The target is a bacterial phage head-tail adaptor, with this sequence: MKAPHFNRKLVLEAPQRVSDGAGGFSEVWQALGVIWGEVLPRGAGREVEASELKLKITVRATPQGAPSRPTAAMRFRDVERLYRIEAVTEAEAAGRYLVCFAKEEVGA

The starting binder is a nanobody, numbered sequentially along its chain: QLQLVESGGGLVQAGGSMRLSCAASGSISDYFSGWHRQAPGKQRELVAAIFDGSTWYDDSVKGRFTISRDNTKNTVYLQMNSLKVEDTAVYYCARGLDLYGRGYDYWGQGTQVTVSS

Here is the predicted structure of the unmutated complex.
Amino acid sequence: MKAPHFNRKLVLEAPQRVSDGAGGFSEVWQALGVIWGEVLPRGAGREVEASELKLKITVRATPQGAPSRPTAAMRFRDVERLYRIEAVTEAEAAGRYLVCFAKEEVGA
Amino acid sequence: QLQLVESGGGLVQAGGSMRLSCAASGSISDYFSGWHRQAPGKQRELVAAIFDGSTWYDDSVKGRFTISRDNTKNTVYLQMNSLKVEDTAVYYCARGLDLYGRGYDYWGQGTQVTVSS
């Protein structure tokens, strides 16, 4: 497997439930860590079609339990773009990388 | 070699207020800034953190402490209200890439906060 090119600065975020003061909850996104990743289009083929919503995002594997270790409930923020993580798998038998299958969401 | 220098600590009566400052010798805007504290005989613990407007607080200080950051001055603040004796500790300013844990890579010297009853 080729070594990834970690050229995108990503902020990993997790949803948090916050009381709204009226007995309900609202959802806010808590920043957990900054991690560099490779963001590639998936299923669309070439970069010309990168406007498709599916992405493969590769990062170095952070330790189990670290705040910057991505899971499927989280999202990446790339400046104004949001990538909702749908699944995470370890790449390679040595577990040096995590591959995050994500979709780009419109900023809301 | 980033340097972080805390100031504003001292002695305060329970129920009082105090504001800590942390001056950085360089830019901190792309990093988490965290206030940690270590009481005698206890492990160092994260008290509050800020990144790009996102804040986090330990449950023991939530509603009483407010973290803020002025990126044009490279300065992080901790406003501490309704202080309790349990808040007595050395407070450290730190910078890192993670909200908590080993991701903090630069640390200040610490400033003592003592809350008397």
């Amino acid at each position: 497997m080729k070594a990834p090119h970690f050229n995108r600065k990503l902020v990993l975020e997790a949803p948090q439930r916050v009381s709204d003061g009226a007995g309900g909850f609202s959802e806010v996104w808590q920043a957990l860590g900054v991690i560099w990743g490779e963001v590639l289009p998936r299923g669309a083929g070439r970069e010309v079609e990168a406007s498709e919503l599916k992405l493969k995002i590769t990062v170095r594997a952070t330790p189990q339990g670290a705040p910057s270790r991505p899971t499927a409930a989280m999202r990446f923020r790339d400046v104004e773009r949001l990538y909702r993580i749908e699944a995470v798998t370890e790449a390679e038998a040595a577990g040096r990388y995590l591959v995050c299958f994500a979709k780009e969401e419109v900023g809301a | 070699q980033l340097q972080l220098v805390e100031s504003g600590g001292g002695l305060v009566q329970a129920g009082g207020s105090m504001r800590l400052s942390c001056a950085a010798s360089g830019s901190i805007s792309d990093y988490f800034s965290g206030w940690h504290r270590q009481a005698p005989g206890k492990q160092r613990e994260l008290v509050a953190a800020i990144f790009d407007g996102s804040t986090w607080y330990d449950d023991s200080v939530k509603g009483r402490f407010t973290i803020s950051r002025d990126n044009t001055k490279n300065t992080v603040y901790l406003q501490m209200n309704s202080l309790k004796v349990e808040d007595t500790a050395v407070y450290y300013c730190a910078r890192g890439l993670d909200l908590y844990g080993r991701g903090y890579d630069y640390w200040g010297q610490g400033t003592q906060v003592t809350v008397s009853s």

Nothing here comes from a measurement; every structure and every effect on binding is a prediction.

## Trial 1: D98L

Is the binder mutation D98L a help, a hindrance, or neither for binding the target?

It is predicted to be a help. In the binder's CDR3, D98 lies against target P67 and hydrogen-bonds to target S68, both in a loop. Leucine gives up those interactions and rests against S68 instead, while binder L99 gains a contact with target Q30. Nonpolar packing seems to be worth more here than a hydrogen bond from a charged group, which is costly to pull out of water. D98L is carried forward.

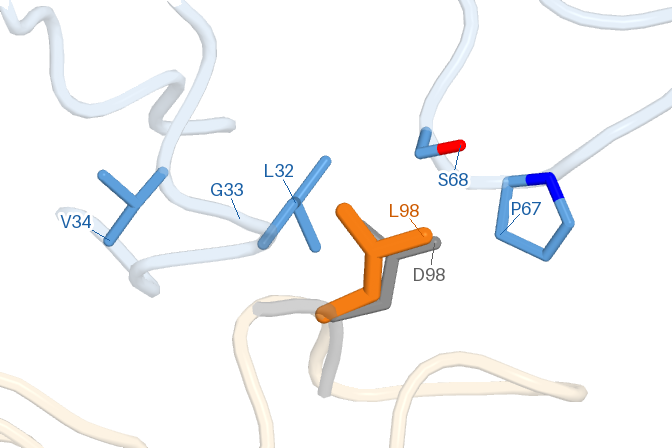
D98L beside target L32, G33, V34, P67 and S68, with the old side chain in gray, the new one in orange and target residues in blue. Here and below, any dashes link polar atoms that lie close in one sampled model; some don't hold up in repeat predictions, and the text doesn't count them.

## Trial 2: D52E

How does D52E change affinity for the target?

It probably raises it, according to the prediction. In the best design so far, D52 in CDR2 forms a salt bridge with R77 on a target strand, and glutamate keeps that pairing. Its extra methylene may let the charges meet with less strain, though the contacts alone do not explain the gain. D52E joins D98L in the best design so far.

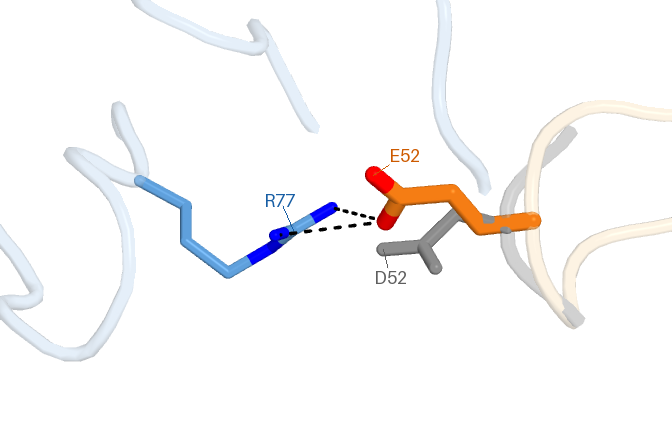
D52E shown with target R77.

## Trial 3: L99F

Which label fits L99F: beneficial, detrimental, or neutral?

Detrimental, by a large predicted margin. L99 in the binder's CDR3 nestles against target Q30 and L32, and its backbone hydrogen-bonds to the backbone of L32. With phenylalanine, the binder cannot be placed reliably on the target. Backbone pairing holds a residue at a set distance from the strand, so a rigid ring may be unable to fit where leucine does. L99 stays.

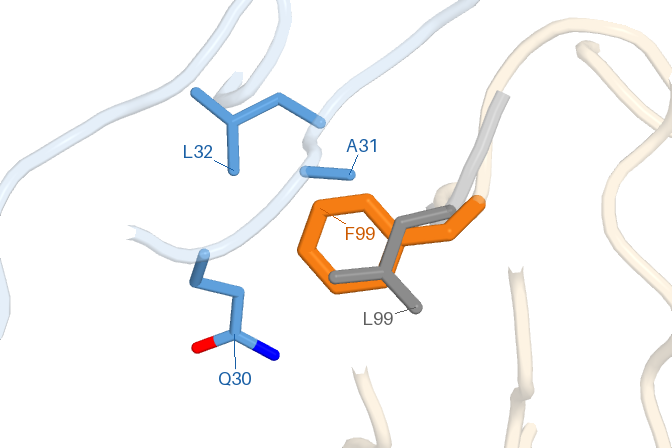
L99F shown with target Q30, A31 and L32.

## Trial 4: D30F

Suppose D30F were present. Would the nanobody become a poorer binder?

Yes, it is expected to be a poorer one. D30 in CDR1 makes a salt bridge with target K9, whereas phenylalanine only grazes target K9 and V34. The likely cost is the loss of a charge pair with almost no packing in return. The mutation is dropped.

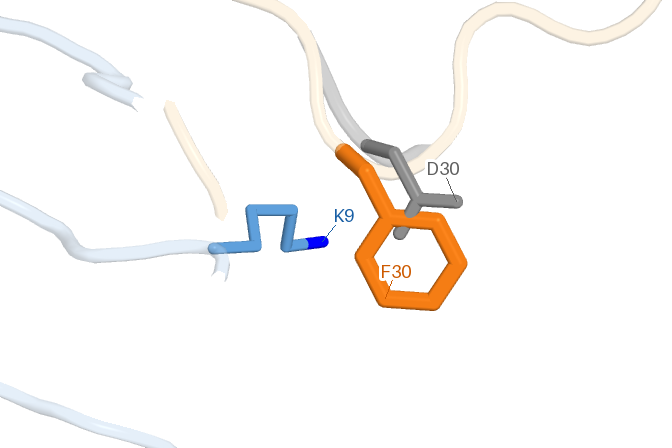
D30F next to target K9.

## Trial 5: F51L

Could F51L strengthen the binder's hold on the target?

No, modelled binding falls sharply. F51 in CDR2 sits on target V11 and V34, a hydrophobic patch on the strands, and leucine still reaches both. Elsewhere, binder S54 loses its hydrogen bond to target Q30, while target K9 gains packing from binder D30 and a salt bridge from binder E52. These changes suggest that the interface settles less favorably without the flat ring, in spite of the new contacts. F51 is retained.

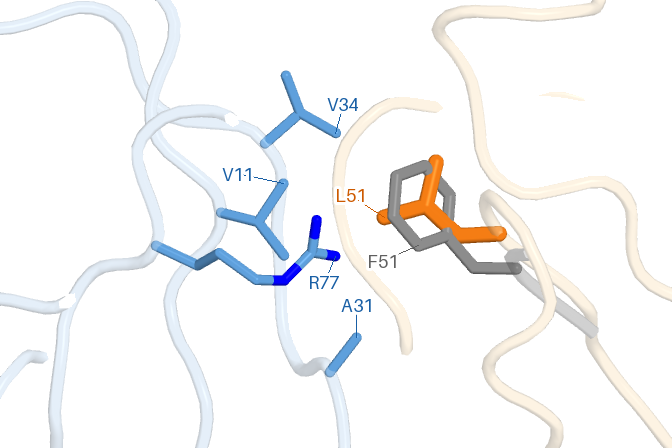
F51L among target V11, A31, V34 and R77.

## Trial 6: D30E

Does D30E hurt or help binding to the target?

Neither, as far as the prediction can tell. Glutamate at this CDR1 position preserves the salt bridge with target K9. Set beside D30F, this suggests that the negative charge matters more than the length of the side chain, perhaps because lysine is flexible enough to meet either acid. The best design so far keeps D30.

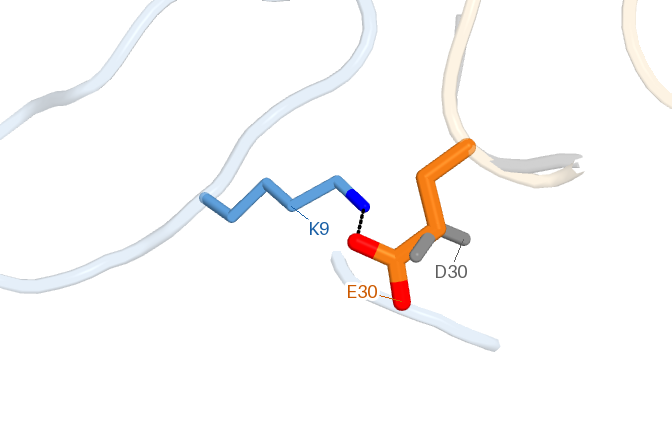
D30E next to target K9.

## Trial 7: L99Y

What is the verdict on L99Y: a help, a hindrance, or neither?

It is computed to be a severe hindrance. Where leucine fits against target Q30 and L32 and pairs with the L32 backbone, tyrosine leaves the binder without a trustworthy position on the target. The result echoes L99F, so the aromatic ring is the probable obstacle, and adding a hydroxyl does not rescue it. Leucine remains.

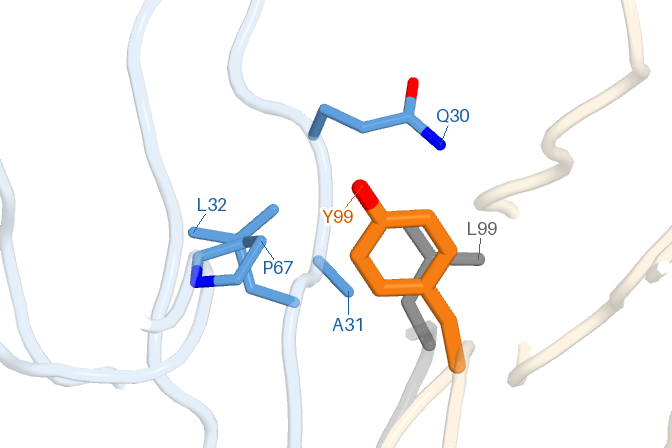
L99Y shown with target Q30, A31, L32 and P67.

## Trial 8: L97E

What does L97E do to affinity for the target?

It lowers predicted affinity greatly. L97 in CDR3 holds target V34 through both a backbone-to-backbone hydrogen bond and side-chain packing. The glutamate variant yields no dependable model of the complex. A plausible reason is that a carboxylate beside valine sheds water without finding a polar partner. L97 is kept.

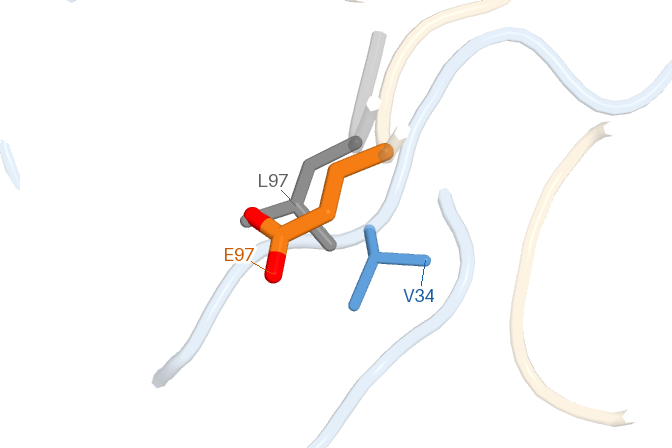
L97E next to target V34.

## Trial 9: F51W

Would you call F51W beneficial, detrimental, or neutral?

Strongly detrimental, in the prediction. The phenylalanine in CDR2 covers target V11 and V34, but with tryptophan there is no well-defined binding arrangement to inspect. Since the smaller leucine also fares badly, this patch appears to select for size and shape as well as for hydrophobicity. F51 stays in place.

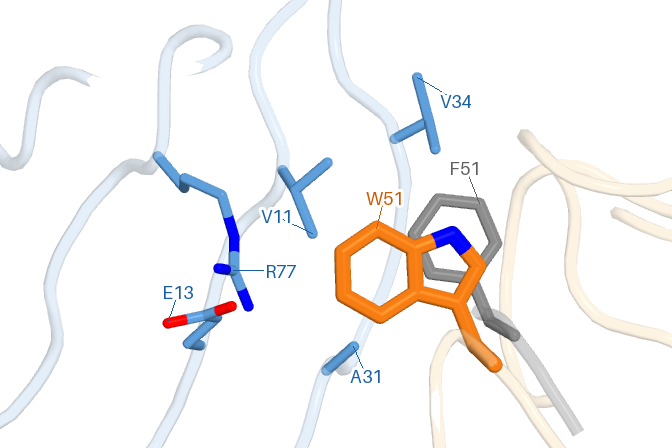
F51W among target V11, E13, A31, V34 and R77.

## Trial 10: S54H

If S54H were present, would the nanobody bind the target more poorly?

Yes, it is predicted to bind far more poorly. S54 in CDR2 hydrogen-bonds to target Q30 and to the backbone of target A31, while histidine makes no consistent contact with the target. Serine's small hydroxyl can approach a strand closely, and an imidazole ring is presumably too bulky to offer its own hydrogen bonds from the same spot. The mutation is set aside.

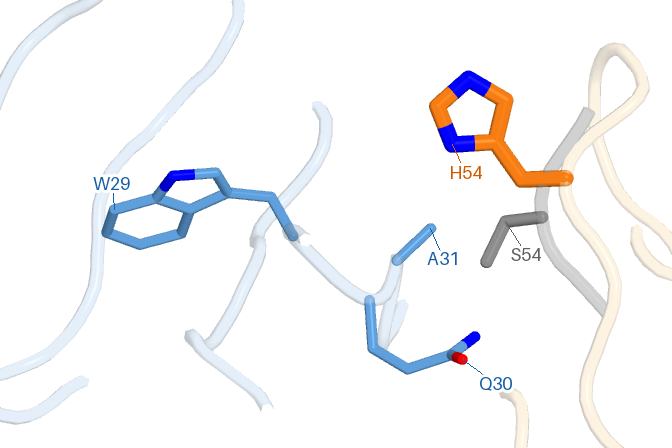
S54H shown with target W29, Q30 and A31.

## Trial 11: F32L

Could F32L boost binding to the target?

No, it is expected to reduce binding a great deal. The binder's F32, in CDR1, lies across target A31, L32 and G33. Once it becomes leucine, the placement of the binder is uncertain. Alanine and glycine leave a shallow stretch of strand, which a broad, flat ring probably covers better than a branched side chain can. The binder keeps F32.

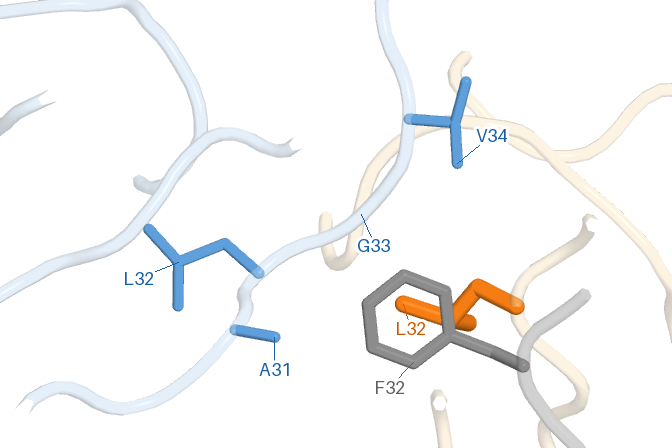
F32L beside target A31, L32, G33 and V34.

## Trial 12: L99E

Is binding hurt or helped by L99E?

Predicted binding is badly hurt. The leucine's packing against target Q30 and L32 and its backbone bond to L32 give way to a complex too uncertain to read contacts from. Glutamate has no bulky ring, so the likely trouble this time is a charge where the target offers nonpolar surface. L99 is retained.

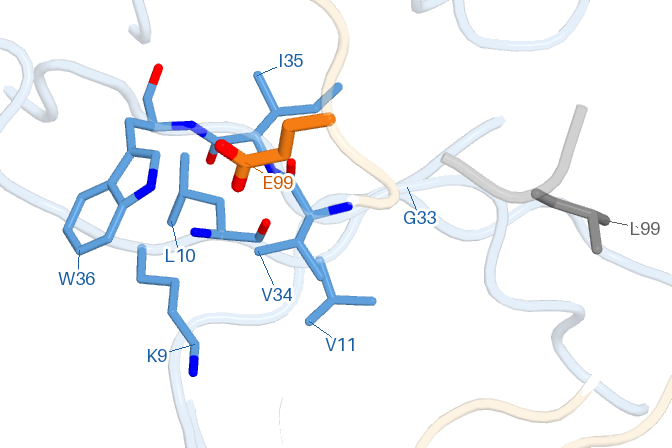
The L99E variant laid onto the earlier design's pose, with target K9, L10, V11, G33, V34, I35 and W36.

## Trial 13: L98F

Does L98F count as a help, a hindrance, or neither?

Neither, really: computed binding is about level with the best design so far. L98 in CDR3 touches target S68, and phenylalanine keeps that contact while extending to target G33 and I35. The wider reach brings no clear benefit, which the contacts do not explain. The position seems to have room for either hydrophobic side chain, and L98 stays.

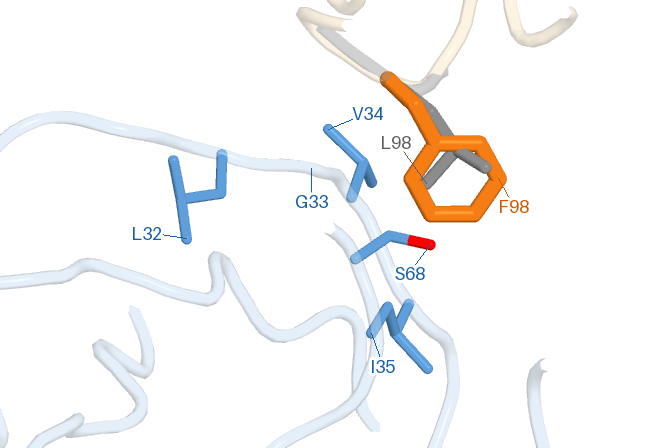
L98F among target L32, G33, V34, I35 and S68.

## Trial 14: Y100F

How does affinity for the target respond to Y100F?

It is predicted to rise. Y100 in CDR3 leans on P67 in the target loop, and phenylalanine does the same. Aromatic rings pack well against proline, and the tyrosine hydroxyl has no evident partner on the target. Removing it may spare the cost of partly burying a polar group, although the unchanged contact cannot confirm this. Y100F is carried forward with D98L and D52E.

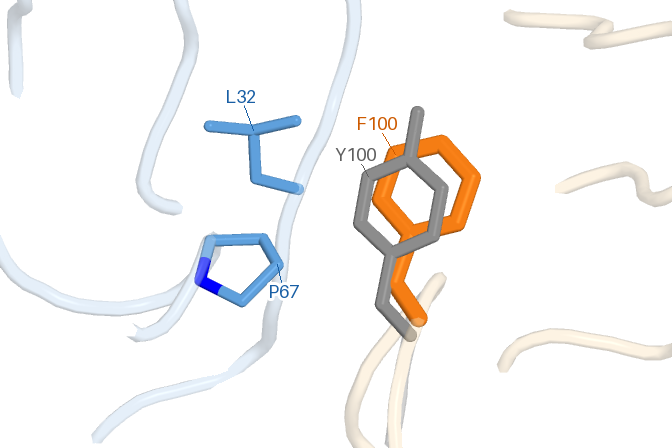
Y100F shown with target L32 and P67.

## Trial 15: L97W

Is L97W best described as beneficial, detrimental, or neutral?

Detrimental, going by the prediction. Like leucine, tryptophan at this CDR3 position hydrogen-bonds to target V34 through the backbone and packs against it, so no lost contact accounts for the decline. The large indole may simply be a more awkward match for a small valine. The best design so far keeps L97.

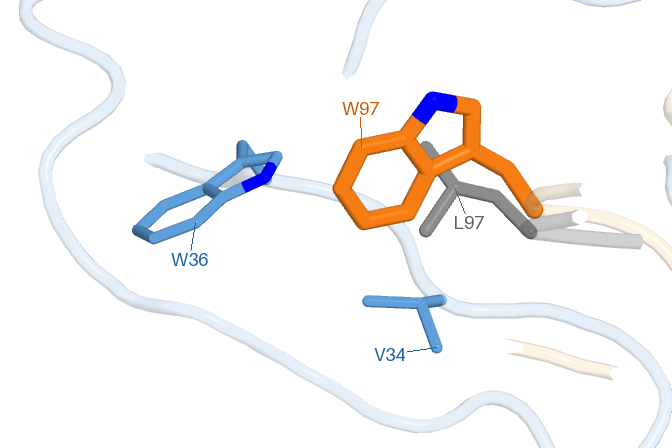
L97W beside target V34 and W36.

## Trial 16: L97S

Suppose the binder carried L97S. Would it be a poorer binder?

Yes, a much poorer one in the model. Serine retains the backbone hydrogen bond with target V34 but loses the side-chain packing, and the binder shifts on the target. The backbone bond alone appears insufficient to hold CDR3 in place. With glutamate also very costly and tryptophan less so, the position seems to need a nonpolar side chain of about leucine's size. L97S is dropped.

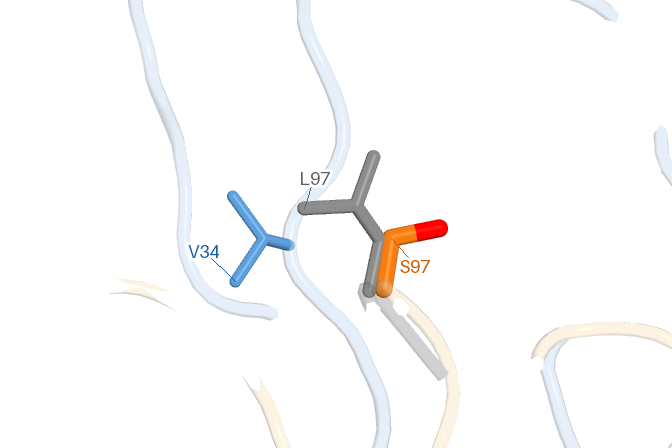
L97S next to target V34.

## Trial 17: L99V

Might L99V tighten binding to the target?

No, it is predicted to weaken binding substantially. Valine keeps the backbone hydrogen bond and the packing with target L32, but it no longer reaches target Q30. Binder F51 also loses a contact with target A31 that it makes in the best design so far. Valine is probably too short, just as the aromatic rings seem too bulky and glutamate too polar. L99 stays.

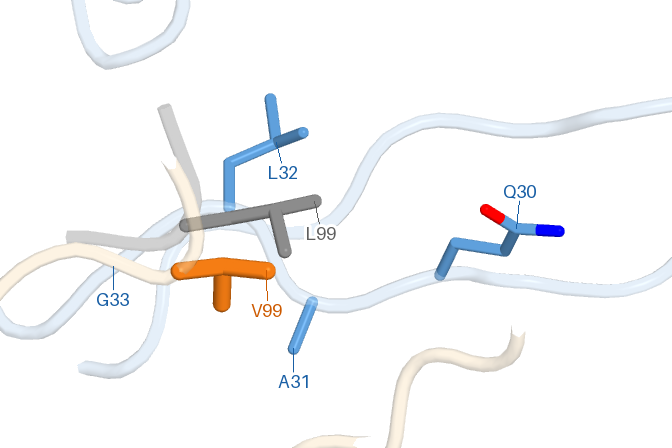
L99V shown with target Q30, A31, L32 and G33.

## The resulting design

Which design comes out best overall?

It is the one combining D52E, D98L and Y100F. It is predicted to bind far better than the starting design, though confidence in its modelled interface is only moderate.

Its sequence is: QLQLVESGGGLVQAGGSMRLSCAASGSISDYFSGWHRQAPGKQRELVAAIFEGSTWYDDSVKGRFTISRDNTKNTVYLQMNSLKVEDTAVYYCARGLLLFGRGYDYWGQGTQVTVSS

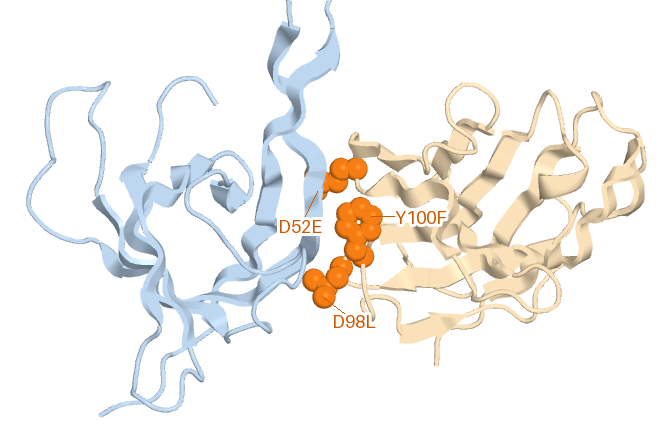
The whole final complex, with the target in pale blue, the binder in pale orange and the side chains that differ from the start as orange spheres.

What does this target want from a binder?

The predictions favor closely fitted nonpolar side chains over target V11 and the strand running from target Q30 to V34. On the binder, that means phenylalanine at 32 over target A31 to G33, phenylalanine at 51 over target V11, A31 and V34, and leucines at 97 and 99, which combine packing with backbone hydrogen bonds to target V34 and L32, respectively. A small serine at binder position 54 adds hydrogen bonds to the same strand. Binder W56 also touches target Q30, but no trial tests its importance.

Around this core, the predictions favor acidic residues facing the target's positive charges: aspartate or glutamate at binder position 30 for K9, and preferably glutamate at 52 for R77. Against the target loop at P67 and S68, they favor leucine or phenylalanine at binder position 98 and phenylalanine at 100.

The binder changes they argue against are a negative charge at 97, 98 or 99, a nonpolar ring in place of the acid at 30, bulkier side chains at 51, 54, 97 or 99, and smaller ones at 32, 51, 97 or 99. In the core, even swapping one hydrophobic residue for another is predicted to cost binding.